# Substitutions in a minibinder against a Flavobacteriaceae SRPBCC family protein

The target is an SRPBCC family protein from Flavobacteriaceae.

Target sequence: MSDWFADSLTTIEGEYNQTYSKSDYLEFLKWDSVFDPNYEILEIEQKNGIVKAKISKSDKRISFLHEEPFITNQTIKFQNDKIISVQTEYVDFNETTWERNKNGLLSWIDENHPELNGFIYDQTKSGGIKFLKAIELYKSKK

Starting binder sequence: VPPELARRFGGRPGLRAFRPPPVLEILADQMRKAMPRDDEKRERYERAFNKLEPSSQRIVREMMQ

This is the structural model for those sequences.
Amino acid sequence: MSDWFADSLTTIEGEYNQTYSKSDYLEFLKWDSVFDPNYEILEIEQKNGIVKAKISKSDKRISFLHEEPFITNQTIKFQNDKIISVQTEYVDFNETTWERNKNGLLSWIDENHPELNGFIYDQTKSGGIKFLKAIELYKSKK
Amino acid sequence: VPPELARRFGGRPGLRAFRPPPVLEILADQMRKAMPRDDEKRERYERAFNKLEPSSQRIVREMMQ
């Protein structure tokens, strides 16, 4: 019984606002789980119904692209005891490292394994599996 | 990537999609999976749980079931 969300969930990531249906959100979670995420709650508080947390995330994709854990500040708002919004703010995102590794992977895959092209934008379980395969192939060709 | 594919997955090509799930789900999963023999992790998760208001504690307990 996963009924803790309103019928749709609004996520805010930097300046980007996105609303998920429950089913779209569950599909995103399937994609995310492919990478074996590990979380650490660095800080958490709740005041006047609003949850604020600092969260460290690491997984196979983040370790390859960002190299360091990904740190975020999260704010959760509720309505009628259901989660209606989750805001995520980046802390110390290393864009230079991320873009370098991303572009290296994408260009090599396009030349050597074009059947995998599009993996970076496919946030389904299948897309996540392709993403891991792309990373494995890239790393083994060194 | 084609623009229509980018719109399907949140708009911009190369969107990083790093957002963790709601911390309540993280905590519920950690408490549900907490090793009975790992007292340090259990105590850490319990301290985090105790920082929540009663309504959120109720949600976490329901998520753990």

None of these binders has been made or assayed, so every structure and binding effect below is a computed prediction.

## R7A

Binder R7 sits in helix 1 and makes no steady contact with the target. With alanine there, the mutant is predicted to bind about as tightly as the starting design, which stays the baseline. A7 also touches nothing consistently, and nearby binder F9 loses its contact with target Y121. The long, charged side chain appears dispensable.

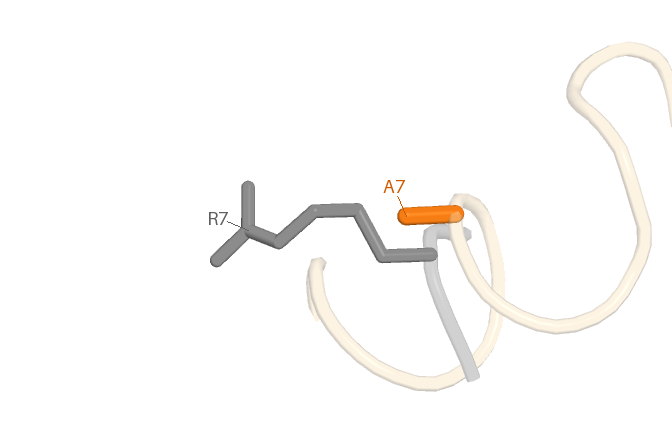
R7A, with no target residue near enough to draw; close-ups show the old side chain in gray, the new one in orange and any target residues in blue. In every panel, a dashed line is a polar contact in that particular model; the text counts only contacts that most of the models share.

## P13Y

P13 lies in the binder's long loop after helix 1, without a lasting target contact. Tyrosine leaves predicted binding essentially unchanged and is not kept. The new ring packs against target Y121, but binder A17 and F18 lose contacts with target W31 and I62, respectively. The gain and the losses may cancel.

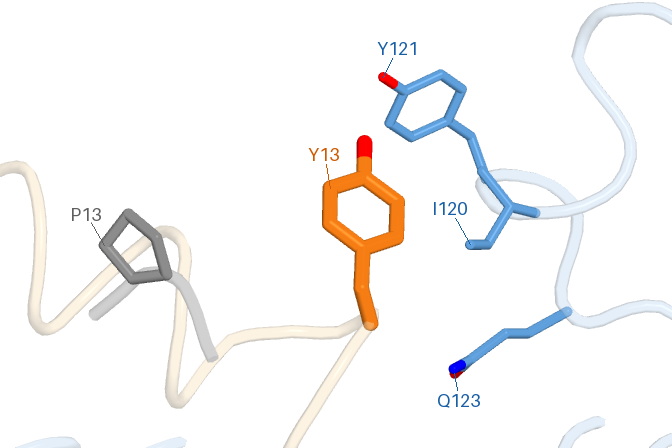
P13Y near target I120, Y121 and Q123, with the old binder overlaid on the new pose.

## L52F

Binder L52, in the loop between helices 3 and 4, rests against target I44. The phenylalanine mutant is predicted to bind much more weakly, so leucine stays.

F52 reaches target E45 and Q46 as well as I44, and binder V23 adds packing against target Q74 and I76. Farther away, binder A17 loses target W31, and binder F18 loses target I62 and F93. The bulky ring may change how the binder sits, at the long loop's expense. Touching more residues locally is no guarantee of a better fit.

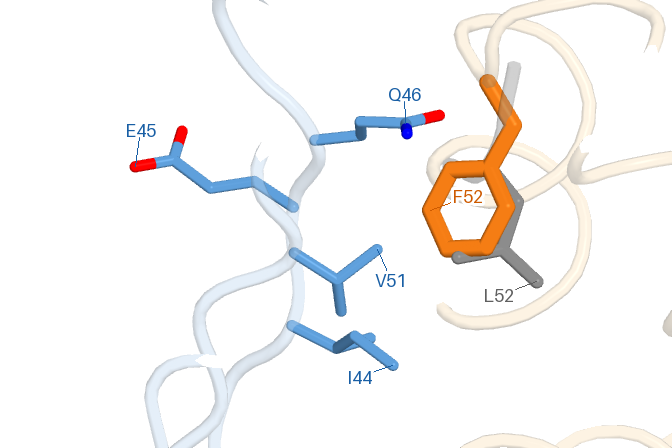
L52F beside target I44, E45, Q46 and V51.

## E53D

Binder E53 packs against target Q46 and hydrogen-bonds to it through the backbone, while also bonding to the backbone of target N48 and G49. Shortening it to aspartate makes no real difference to predicted binding, and the baseline stands. D53 keeps the Q46 contacts but no longer reaches N48 or G49, suggesting that the bonds to this target loop contribute little.

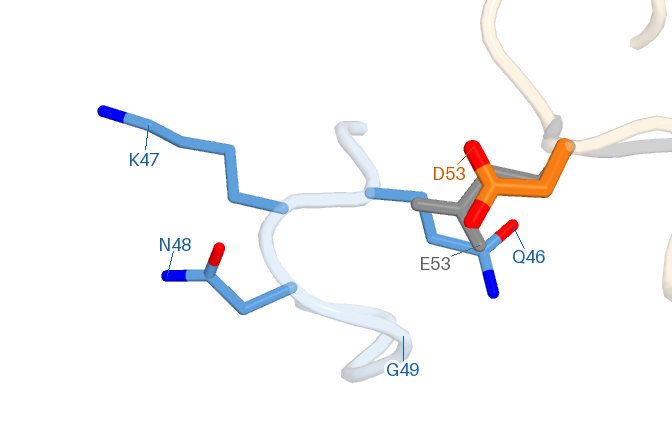
E53D alongside target Q46, K47, N48 and G49.

## R19K

In the binder's long loop, R19 packs against target T11, E13, Y20 and F28, with a salt bridge to E13 and a hydrogen bond to Y20. The lysine mutant is predicted to bind about as well and is not adopted. K19 retains the salt bridge and trades the other contacts for packing on target T88. Arginine's particular set of interactions seems to offer no advantage over this simpler arrangement.

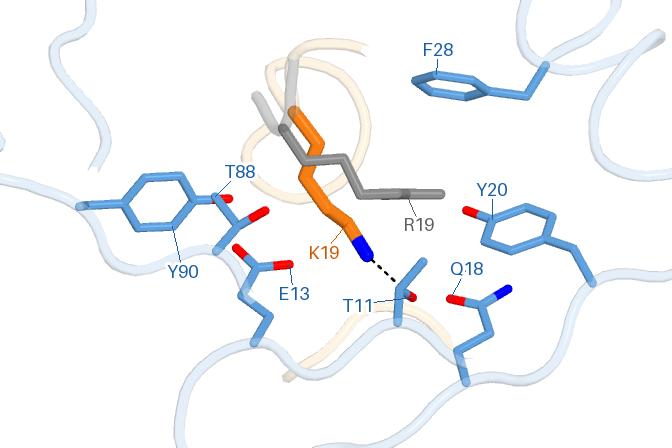
R19K among target T11, E13, Q18, Y20, F28, T88 and Y90.

## L15M

L15, also in the long loop, has no steady partner on the target. Predicted binding holds level with methionine, leaving the baseline as it is. M15 finds no partner either, and binder V1 drops its contact with target Y121. Exchanging one hydrophobic side chain for another probably matters little when neither is settled against the target.

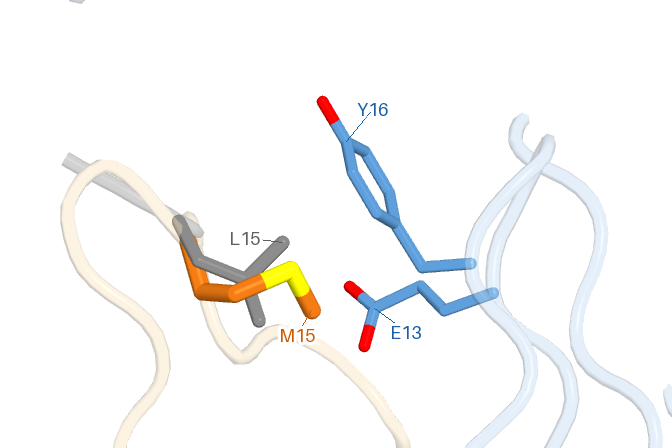
L15M near target E13 and Y16.

## L15S

This substitution replaces the same unengaged leucine with small, polar serine. The mutant is predicted to bind neither more tightly nor more weakly, and L15 remains. S15 makes backbone hydrogen bonds to target E13 and Y90, while binder R16 loses its backbone bond to target R61 and binder A17 leaves target W31. The loop seems able to exchange contacts at little net cost.

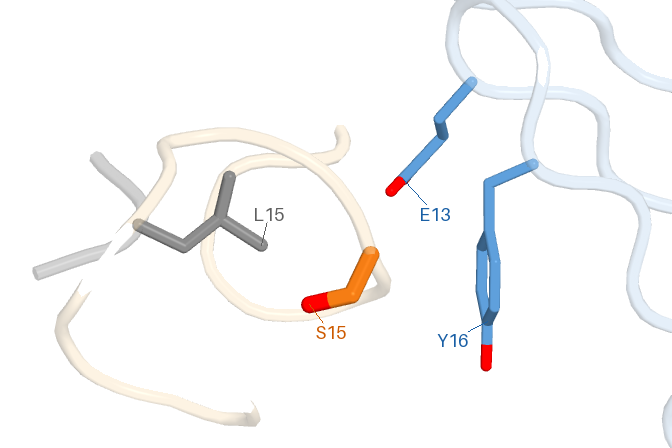
L15S near target E13 and Y16, with the old binder superimposed on the new pose.

## R19G

Glycine removes the whole side chain of binder R19, which pairs with target E13 and lies against T11, Y20 and F28. This mutant is predicted to bind more tightly and becomes the baseline.

G19 forms backbone hydrogen bonds with target E13, K57 and Y90, and binder A17 now packs against target F70, Y90 and F93. Binder R16 gives up its contacts with target R61, E95 and F93. Glycine takes up little room and permits backbone angles that other residues disfavor, so it probably lets the main chain settle against the target's polar groups. That would also explain why lysine, another long side chain, brings no gain.

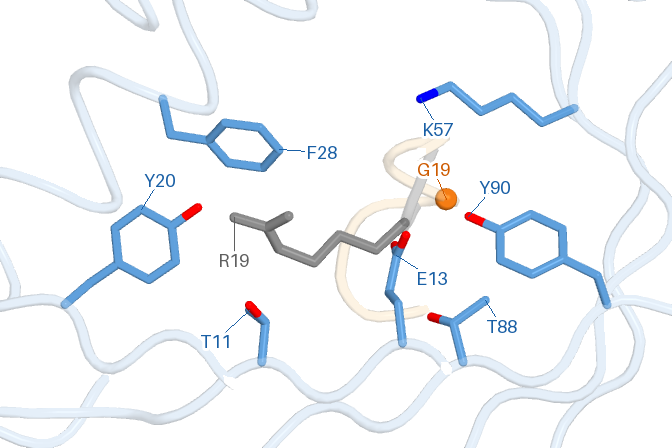
R19G surrounded by target T11, E13, Y20, F28, K57, T88 and Y90.

## E25I

Binder E25, in helix 2, leans on target F5. On the R19G baseline, isoleucine gives no appreciable change in predicted binding and is not retained. I25 packs on the same ring, while binder F9 gains contacts with target Q18 and Q123. Glutamate's aliphatic stem may already supply all the packing that is useful here.

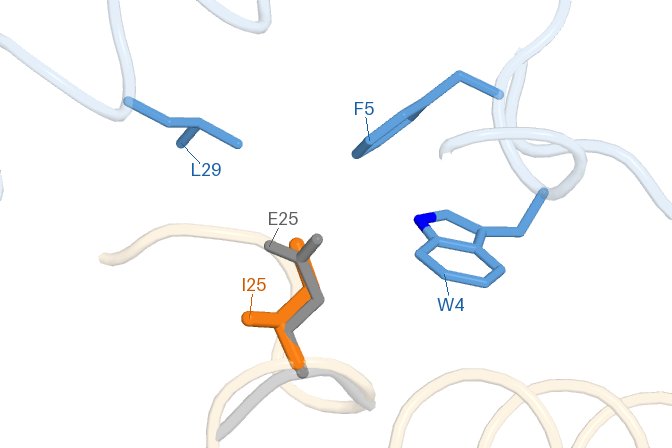
E25I next to target W4, F5 and L29.

## R12Q

In the current baseline, the binder's loop residue R12 only grazes target Y16. The glutamine mutant is predicted to bind with similar strength, so arginine stays. Q12 brushes target Y121 instead, binder L15 picks up target K102 and I120, and binder V1 loses Y121. With such marginal contact either way, the charge at position 12 looks unimportant in this design.

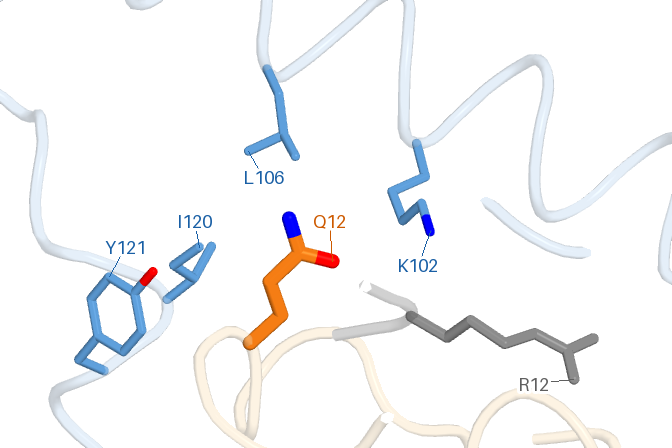
R12Q near target K102, L106, I120 and Y121, with the old binder laid over the new pose.

## P13I

With G19 in place, binder P13 packs against target Y121. Substituting isoleucine leaves predicted binding where it was, and the baseline is unchanged. I13 loses Y121 and makes only a glancing contact with target K102. Neither proline's rigidity nor its packing on the tyrosine appears essential.

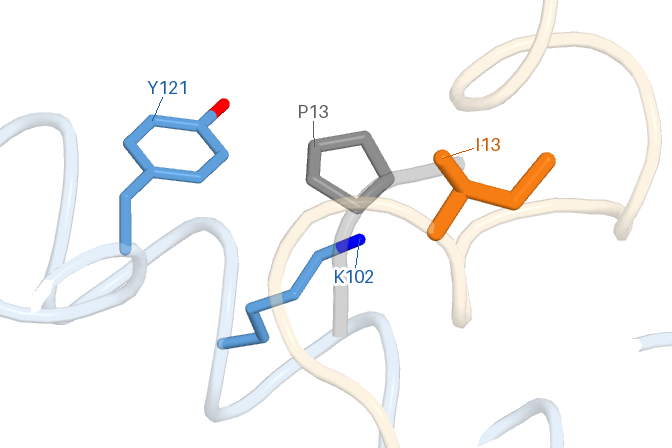
P13I with target K102 and Y121.

## G19M

Binder G19 makes backbone hydrogen bonds to target E13, K57 and Y90. With methionine in its place, the binder is predicted to bind more weakly, so glycine is kept.

M19 packs on target T11, but the backbone bonds disappear. Binder A17 moves from target F70, Y90 and F93 to W31, and binder F18 gains target R61 and F70. Like arginine and lysine, methionine lacks the bonding pattern seen with glycine. Since it is uncharged, the likely obstacle is bulk or backbone geometry.

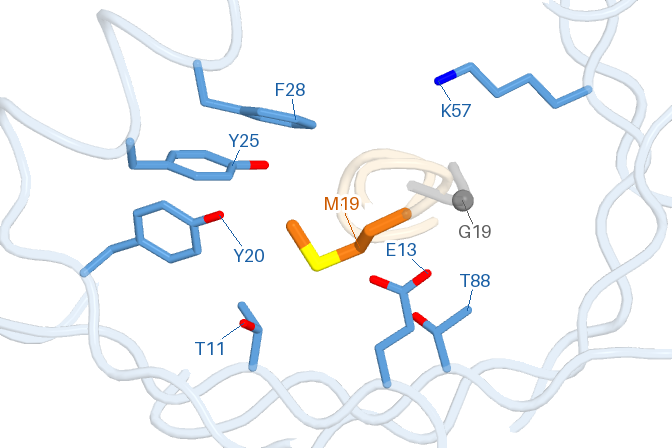
G19M among target T11, E13, Y20, Y25, F28, K57 and T88.

## L5M

L5, in binder helix 1, lies against target Y121. Methionine is neutral for predicted binding and is not carried forward. M5 makes the same contact, as one might expect from a flexible hydrophobic residue of similar size.

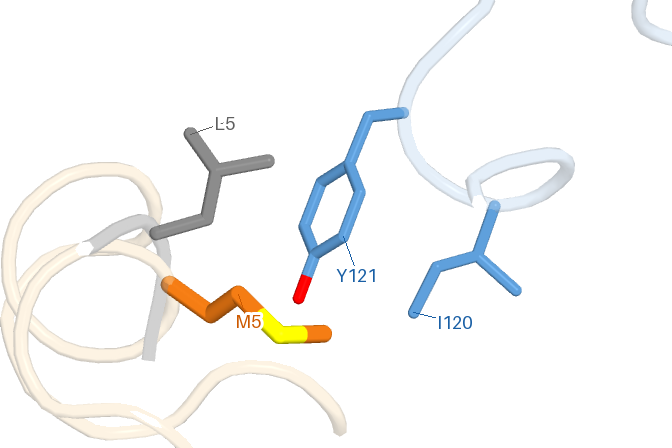
L5M beside target I120 and Y121.

## P13R

Here arginine replaces the binder proline that rests on target Y121. Predicted binding is about the same, and P13 stays. R13 only skims target K102, while binder L15 gains packing on target W98 and K102, and binder R16 forms a salt bridge with target E13. Aromatic, branched and charged replacements are all tolerated at binder position 13, which suggests it has little influence on binding.

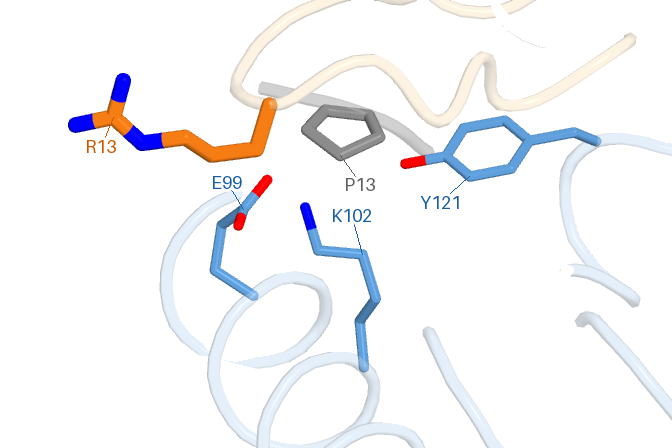
P13R near target E99, K102 and Y121.

## I59N

I59, in binder helix 4, packs against target W4 and F78. The asparagine mutant is predicted to bind far more weakly and is discarded.

N59 still touches W4 but loses F78, and the binder's pose shifts. In the long loop, binder A17 again trades target F70, Y90 and F93 for W31. A polar amide is a poor match for these aromatic rings, and burying it without hydrogen-bond partners is costly. The isoleucine probably helps hold the whole binder in position.

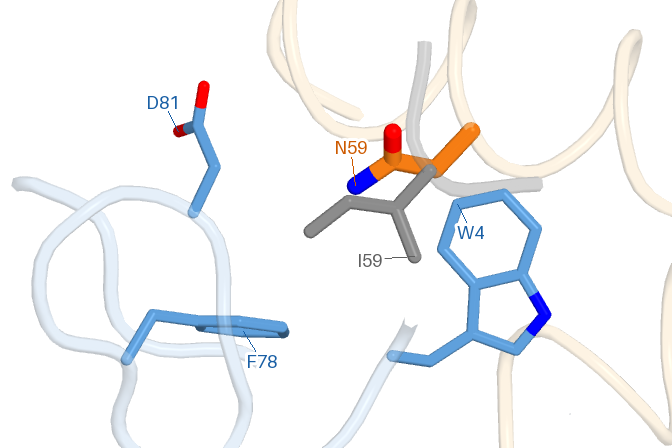
I59N with target W4, F78 and D81.

## M35D

Binder M35 lies in the loop after helix 2 and has no steady target contact. With aspartate there, the mutant is predicted to bind more tightly, and it becomes the baseline.

D35 makes no steady contact either. Elsewhere, binder L15 gains packing on target W98, and binder P22 loses a contact with target Y25. These changes do not clearly explain the gain. An indirect effect on the binder's own shape or charge is possible.

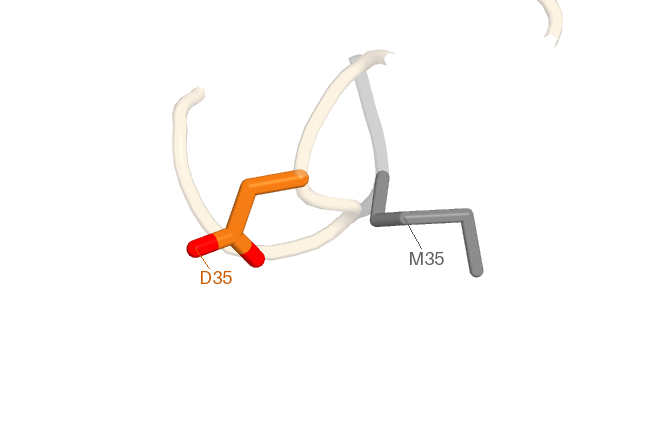
M35D, with no target residue close enough to be drawn.

## The final design

The best design carries R19G and M35D and is predicted to bind much more tightly than the starting binder, with a confidently modelled interface.

Final binder sequence: VPPELARRFGGRPGLRAFGPPPVLEILADQMRKADPRDDEKRERYERAFNKLEPSSQRIVREMMQ

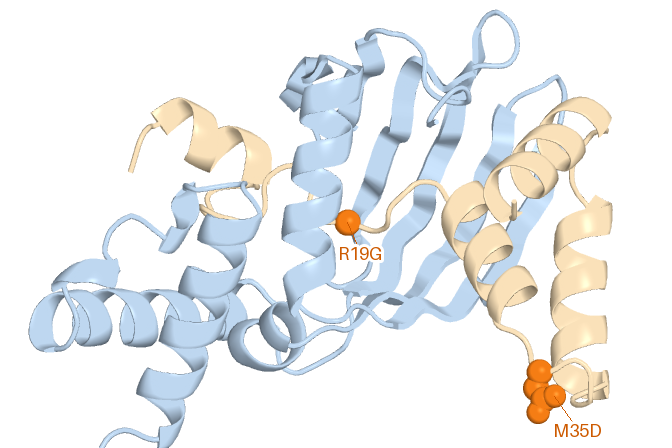
The final complex, with the target in pale blue, the binder in pale orange and the side chains that differ from the start as orange spheres.

## What this target wants from a binder

The predictions favor a loop that offers its backbone for hydrogen bonding, followed by helices that cover the target's hydrophobic residues. Glycine is the best residue tried at binder position 19, bonding to target E13, K57 and Y90. Beside it, binder F18 packs against target F28, W31, R61 and Q123.

Binder P20, P21 and V23 make backbone hydrogen bonds with target Q74. Together with binder P22, L24, I26 and L27, they cover target F5, Y39, I41, I44, A53, I55, F78 and I83. These prolines and aliphatic residues were never varied, so their importance is inferred from contacts alone.

Toward the binder's C-terminus, the predictions favor hydrophobic isoleucine at 59 against target W4 and F78, and leucine at 52 against target I44. Away from the interface, they prefer aspartate to methionine at 35, for reasons that remain unclear. Binder positions 5, 7, 12, 13, 15, 25 and 53 tolerate the substitutions tried without benefiting from them.

For tighter predicted binding, avoid a long side chain at binder position 19, a bulky ring like phenylalanine at 52, and a polar residue like asparagine at 59.